Client: The target is CST complex subunit TEN1.

Target sequence: MLPSAGVYYFPWEINSSVPEGQTLRTFGRLCCYDLARSEAILTTQHNSAQYQVCVDTEFVEPFQALVGSSYMVLGEAEHREETSSPVVKARILSCVEGMNVALLEQAIQEQRKYFKERQEQRESSTS

Starting nanobody, numbered sequentially: EVQLVESGGGVVQPGGSLRLSCVASRISVSIYGMAWYRQTPGNQRDWLATIASNGYTTYADSVKGRFTVSRDNAKNTVYLQMNSLRPEDTALYYCRDLFHRYWGQGTLVTVSS

This is the structural model for those sequences.
Amino acid sequence: MLPSAGVYYFPWEINSSVPEGQTLRTFGRLCCYDLARSEAILTTQHNSAQYQVCVDTEFVEPFQALVGSSYMVLGEAEHREETSSPVVKARILSCVEGMNVALLEQAIQEQRKYFKERQEQRESSTS
Amino acid sequence: EVQLVESGGGVVQPGGSLRLSCVASRISVSIYGMAWYRQTPGNQRDWLATIASNGYTTYADSVKGRFTVSRDNAKNTVYLQMNSLRPEDTALYYCRDLFHRYWGQGTLVTVSS
Repeated sequence: MLPSAGVYYFPWEINSSVPEGQTLRTFGRLCCYDLARSEAILTTQHNSAQYQVCVDTEFVEPFQALVGSSYMVLGEAEHREETSSPVVKARILSCVEGMNVALLEQAIQEQRKYFKERQEQRESSTS
Repeated sequence: EVQLVESGGGVVQPGGSLRLSCVASRISVSIYGMAWYRQTPGNQRDWLATIASNGYTTYADSVKGRFTVSRDNAKNTVYLQMNSLRPEDTALYYCRDLFHRYWGQGTLVTVSS
């Protein structure tokens, strides 16, 4: 049985350090979509900055883009020579209007705290 | 190759206004979403405003209500109208498309009395 899909990344964490092929989940507001290139940009504001996630939409076409709407993406990170940040090759790209983004952020942070504590307990037990 | 050329910077008194222009080549400003940034010496570039492909705009809190981003698709140009300028707005201003990583040389805005 495959493990659960995707590690949650905040959009501002998606950078050159993300491992090639990493399955991840992230989110953002659709800013633009280029049908000819099968590429979309999700944007998120955090701490007075805007972060962009580039999404390859090839595997989710036909994609009916609602520019301005909130989306959740699940896919694999792919590093490309022309960009400093990886592209997320989407397997799922879903409009999530009505989702409480602040609560989602809180849940992600609490999940990370839980797994960090389990990892530290495991490492203590084995050393 | 993609080129973005910023212009319209200059020296202005506090409270004044300027309109910056960003002319794009080899990309369409209406497809790729466009953003404005600024940079002061020793600091990273700060995001200011974005215009999405459908014309929807977003702004950093520091400039909301004072700056307006717009575009003219026929001229393939994006504008930043800056009103009620303050000394802390002094910076080098850049435009950028959201798909590509290139930066132009920027246009300098100085706000001083």

Consultant: Every structure and binding outcome discussed here is a computational prediction rather than a measurement.

Client: The first step is V29I, in the binder's CDR1. What happens?

Consultant: Predicted affinity increases, and I29 enters the working design. Neither side chain makes a steady target contact, so the effect is presumably indirect. In CDR3, H100 gains a hydrogen bond to target Q52, and L98 trades Q52 for target C32. Binder Y32 also stops packing against target D34.

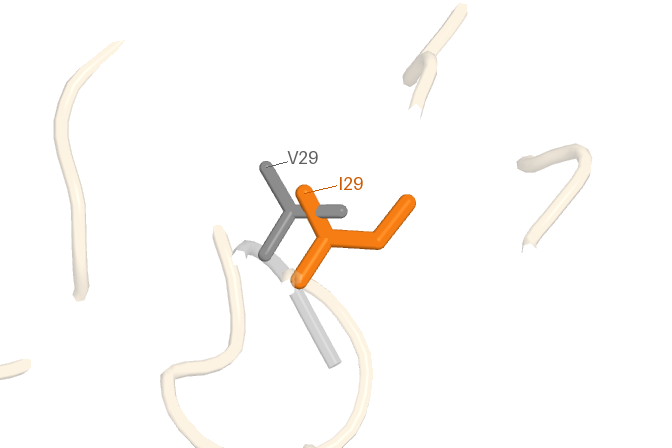
V29I, with no target residue near enough to draw; close-ups show the old side chain in gray, the new in orange and target residues in blue. Here and below, any dashes link polar atoms that lie close in one sampled model; only those that persist from model to model count as bonds in the text.

Client: What about Y32N, in the same loop?

Consultant: It brings a predicted gain and is kept. The tyrosine only grazes target C32 and D34, and the asparagine only C32. No new contact explains the gain, though a bulky ring may be a burden here.

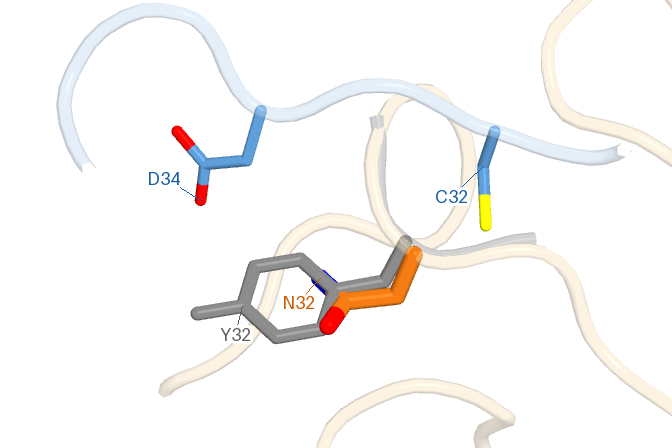
Y32N beside target C32 and D34.

Client: And S53G, in CDR2?

Consultant: The modelled interaction gets weaker, so serine stays. Glycine keeps the backbone-to-backbone hydrogen bond with target C31, but loses the side chain's bond to that backbone and its packing on target C32. Binder N54 also loses its bond to target V67. The hydroxyl probably helps anchor the loop.

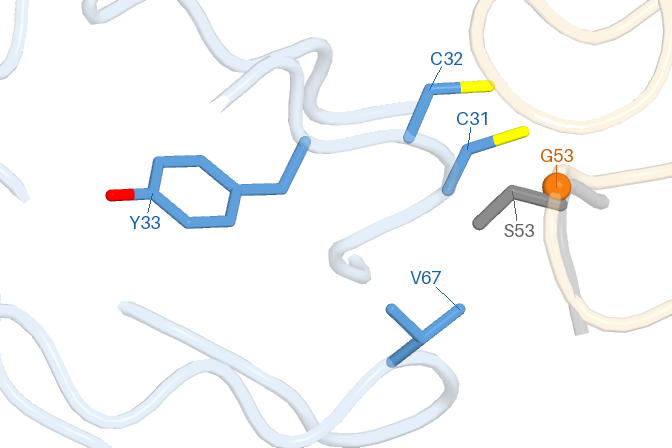
S53G with target C31, C32, Y33 and V67.

Client: How does L98V fare in CDR3?

Consultant: Predicted affinity decreases sharply. Leucine rests against C31, C32 and I41, a hydrophobic patch on the target's strands. Valine touches only I41, apparently lacking the reach to cover the cysteines.

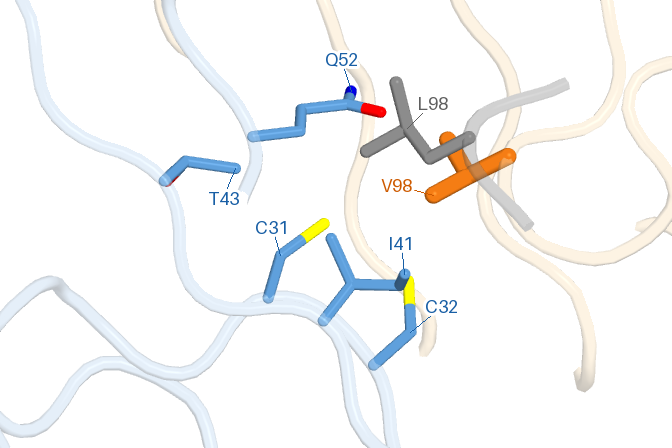
L98V with target C31, C32, I41, T43 and Q52.

Client: What does F99G do next door?

Consultant: It causes a large predicted loss. The phenylalanine lies across target C32, Y33, D34, E39, A40 and I41. With glycine, the binder has no reliable modelled placement, which suggests the ring is a central anchor.

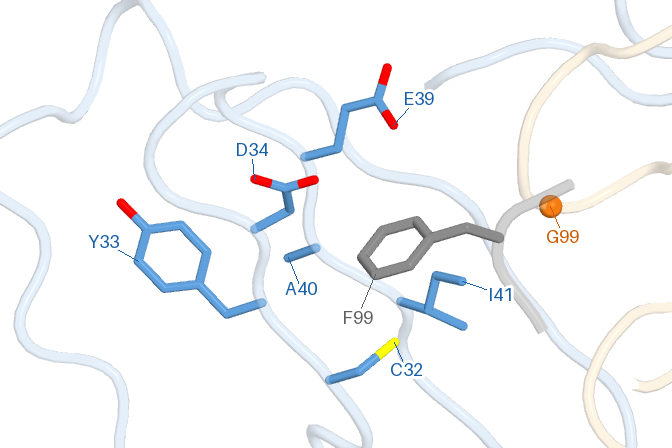
F99G with target C32, Y33, D34, E39, A40 and I41.

Client: And T58L, in CDR2?

Consultant: That is expected to hurt badly. Threonine hydrogen-bonds to target Q50, whereas leucine has no polar group and merely brushes target T43 and Q50. This spot seems to need a polar partner.

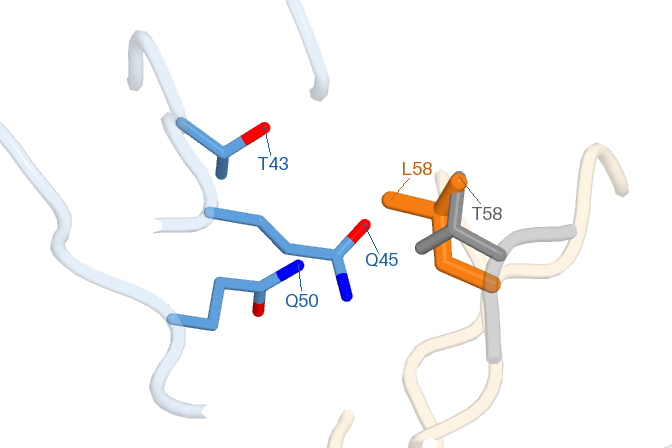
T58L with target T43, Q45 and Q50.

Client: What comes of A52N?

Consultant: The modelled interaction gets much weaker. Alanine's methyl group sits against target C31, and the asparagine variant yields no trustworthy binding arrangement. A larger, polar side chain may not fit there.

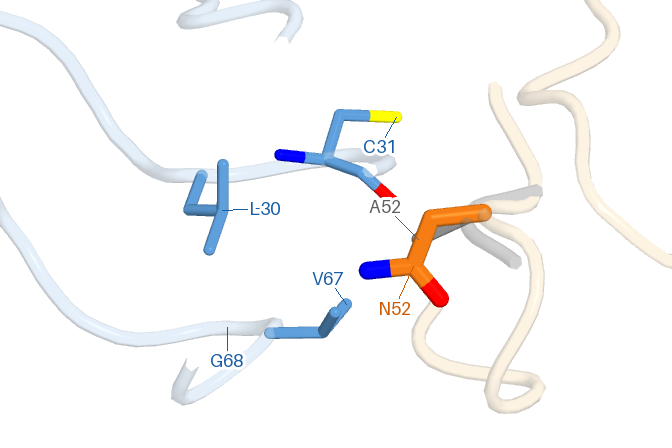
A52N laid onto the earlier design's pose, with target L30, C31, V67 and G68.

Client: How about T58D?

Consultant: Predicted affinity increases, and D58 joins the working design. The hydrogen bond to target Q50 gives way to a salt bridge with target R29. Binder Y56 also gains packing on target C31 and V67 and a hydrogen bond to the L30 backbone. The charge pairing plausibly settles CDR2 against the target.

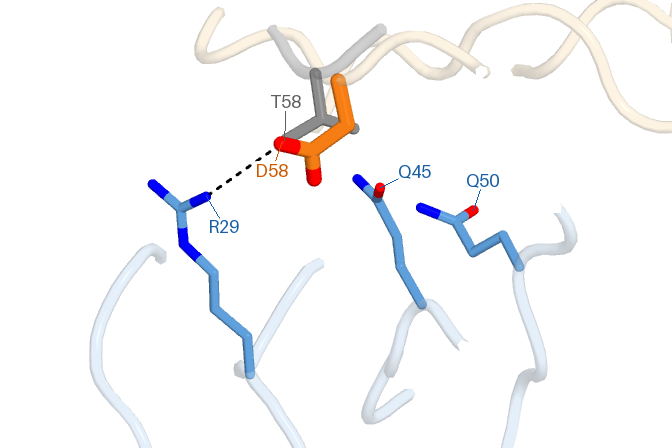
T58D with target R29, Q45 and Q50.

Client: What is the result of L98N?

Consultant: A large predicted loss. Leucine now packs against target C31 and I41, while the asparagine variant cannot be placed with confidence. The two are similar in shape, so the likely problem is putting a polar amide on a hydrophobic surface.

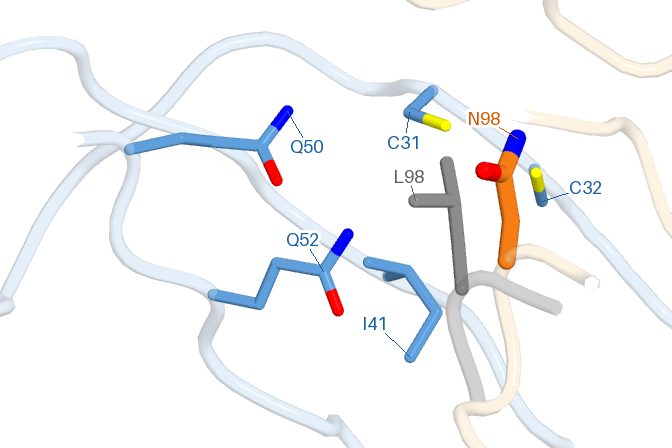
L98N with target C31, C32, I41, Q50 and Q52.

Client: And F99W?

Consultant: Predicted affinity falls steeply. Tryptophan keeps phenylalanine's contacts with target C32, D34, E39, A40 and I41 and adds R37, while binder I31 comes away from D34. The contacts hardly explain so large a drop, but the bigger ring may fit poorly.

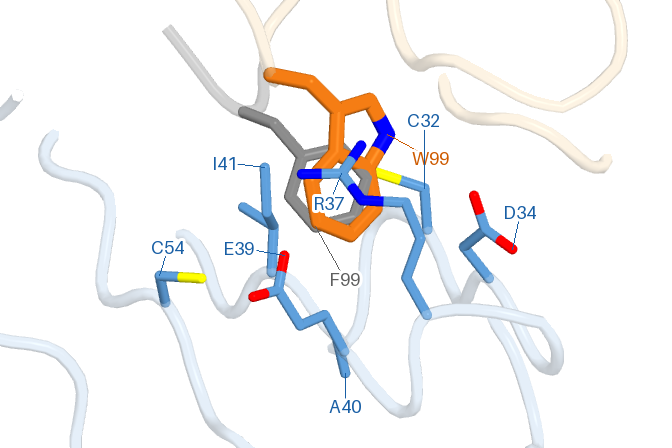
F99W with target C32, D34, R37, E39, A40, I41 and C54.

Client: What does H100N change?

Consultant: Predicted affinity holds about level, and histidine stays. Both side chains hydrogen-bond to target Q52, but only histidine also packs against it. That extra packing appears to matter little.

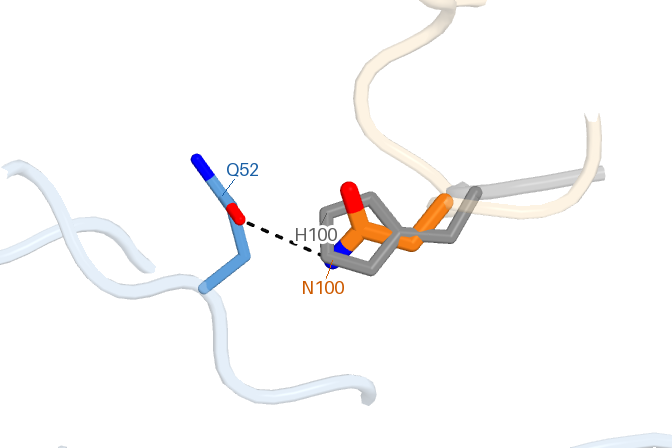
H100N beside target Q52.

Client: How does N54I turn out, in CDR2?

Consultant: It is expected to hurt considerably. Asparagine both touches target V67 and hydrogen-bonds to its backbone. Isoleucine keeps only the packing, and binder Y56 loses contact with target C31. Even beside a hydrophobic residue, the exposed backbone seems to call for a polar side chain.

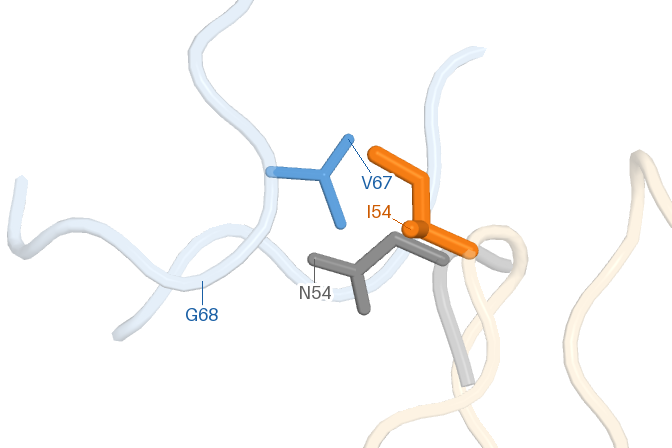
N54I with target V67 and G68.

Client: And Y56W, in that loop too?

Consultant: The modelled interaction weakens. Tyrosine packs against target R29, C31, V67 and G68 and hydrogen-bonds to the L30 backbone. Tryptophan retains only R29, probably because it cannot reproduce tyrosine's shape and hydroxyl position.

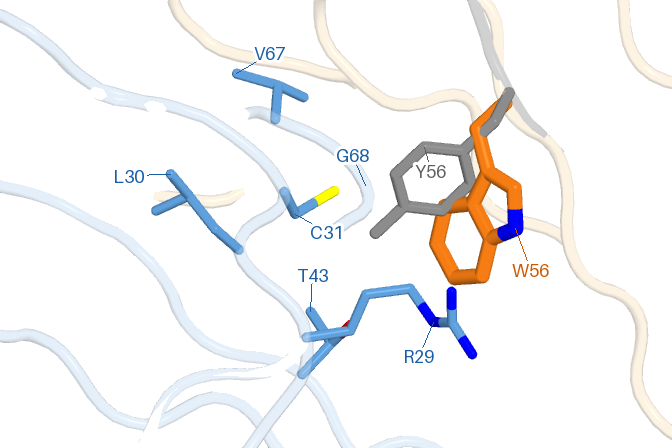
Y56W with target R29, L30, C31, T43, V67 and G68.

Client: What about I31T, in CDR1?

Consultant: There is essentially no predicted change, so isoleucine remains. Its packing on target D34 gives way to threonine's faint contact with target C32 and Y33, while binder F99 picks up Y33. The position looks tolerant.

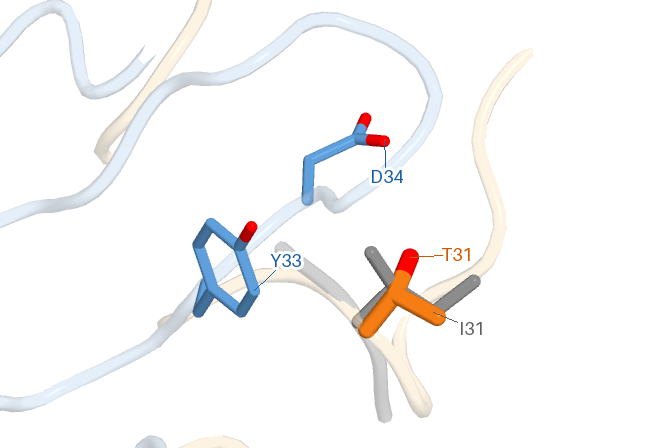
I31T with target Y33 and D34.

Client: What happens with F99Y?

Consultant: Predicted affinity decreases greatly. Tyrosine keeps target E39 and I41 and reaches C54, but loses phenylalanine's contacts with C32, D34 and A40. The added hydroxyl seems to displace the ring. Together with glycine and tryptophan, this points to a site closely matched to phenylalanine.

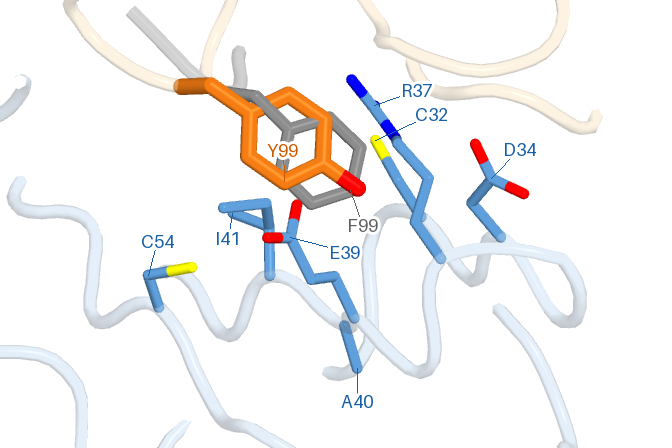
F99Y with target C32, D34, R37, E39, A40, I41 and C54.

Client: And N32F, in CDR1?

Consultant: The predicted loss is large. Asparagine skims target C32, and phenylalanine does little more, skimming C32 and D34. Meanwhile, binder Y56 loses its hold on target L30, C31 and V67. A ring here may disturb how CDR2 sits, consistent with the earlier gain from removing tyrosine.

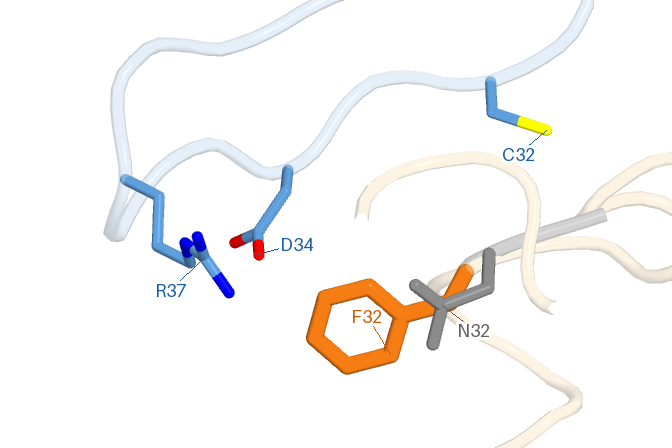
N32F with target C32, D34 and R37.

Client: How does L98F compare?

Consultant: The modelled interaction is about as strong as before, and leucine is retained. Phenylalanine keeps target C31 and I41 and adds C32, T43 and Q52, while binder I31 loses target D34. There seems to be room for a larger hydrophobic group, though the wider contact brings no clear benefit.

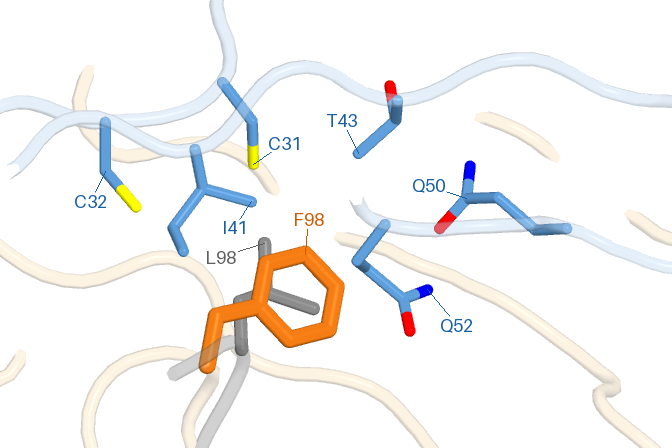
L98F with target C31, C32, I41, T43, Q50 and Q52.

Client: And L98I?

Consultant: The modelled interaction becomes far weaker. Isoleucine keeps target I41 and touches Q52 but misses C31, and binder Y56 loses its bond to the target's L30 backbone. Like valine, isoleucine branches close to the backbone, which may stop it reaching C31 as leucine and phenylalanine do.

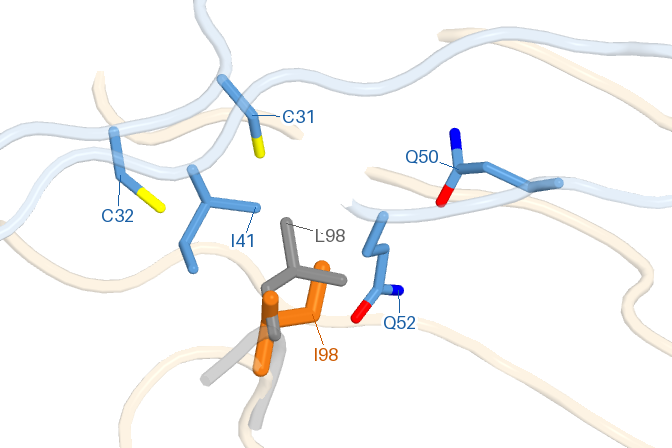
L98I with target C31, C32, I41, Q50 and Q52.

Client: Which design comes out best overall?

Consultant: The one carrying V29I, Y32N and T58D. Its predicted affinity is far above the starting nanobody's, and its interface is modelled with confidence.

Final sequence: EVQLVESGGGVVQPGGSLRLSCVASRISISINGMAWYRQTPGNQRDWLATIASNGYTDYADSVKGRFTVSRDNAKNTVYLQMNSLRPEDTALYYCRDLFHRYWGQGTLVTVSS

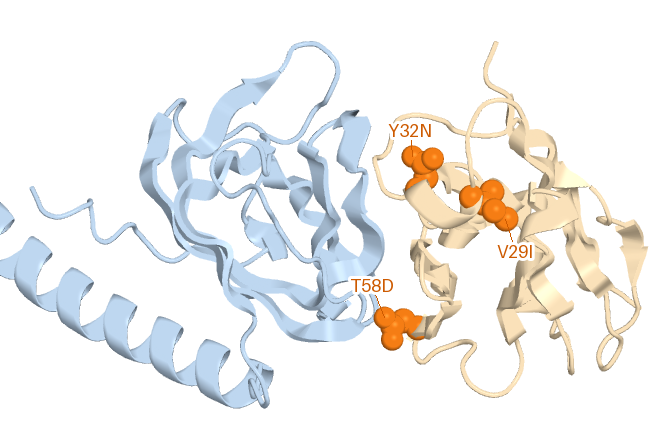
The whole final complex, with the target in pale blue, the binder in pale orange and side chains that differ from the start as orange spheres.

Client: So what does this target want from a binder?

Consultant: The predictions favor hydrophobic CDR3 side chains over the target's strands: phenylalanine at binder position 99, spanning target C32, D34 and E39 to I41, and leucine or phenylalanine at 98, covering target C31 and I41.

In CDR2, they favor a small A52 against target C31, with S53, N54 and Y56 hydrogen-bonding to the target backbone at C31, V67 and L30, respectively. Aspartate at 58 pairs with target R29. Binder W47 and T50 also meet target Q50, though neither is varied here. In CDR1, isoleucine is preferred at 29 and asparagine at 32, while positions 31 and 100 each tolerate a smaller polar residue.

The predictions argue against aromatic rings at binder position 32, added bulk at 52 or 56, glycine at 53, and hydrophobic replacements at 54 or 58. They also disfavor valine, isoleucine or asparagine at 98, and glycine or even the closely related aromatics at 99.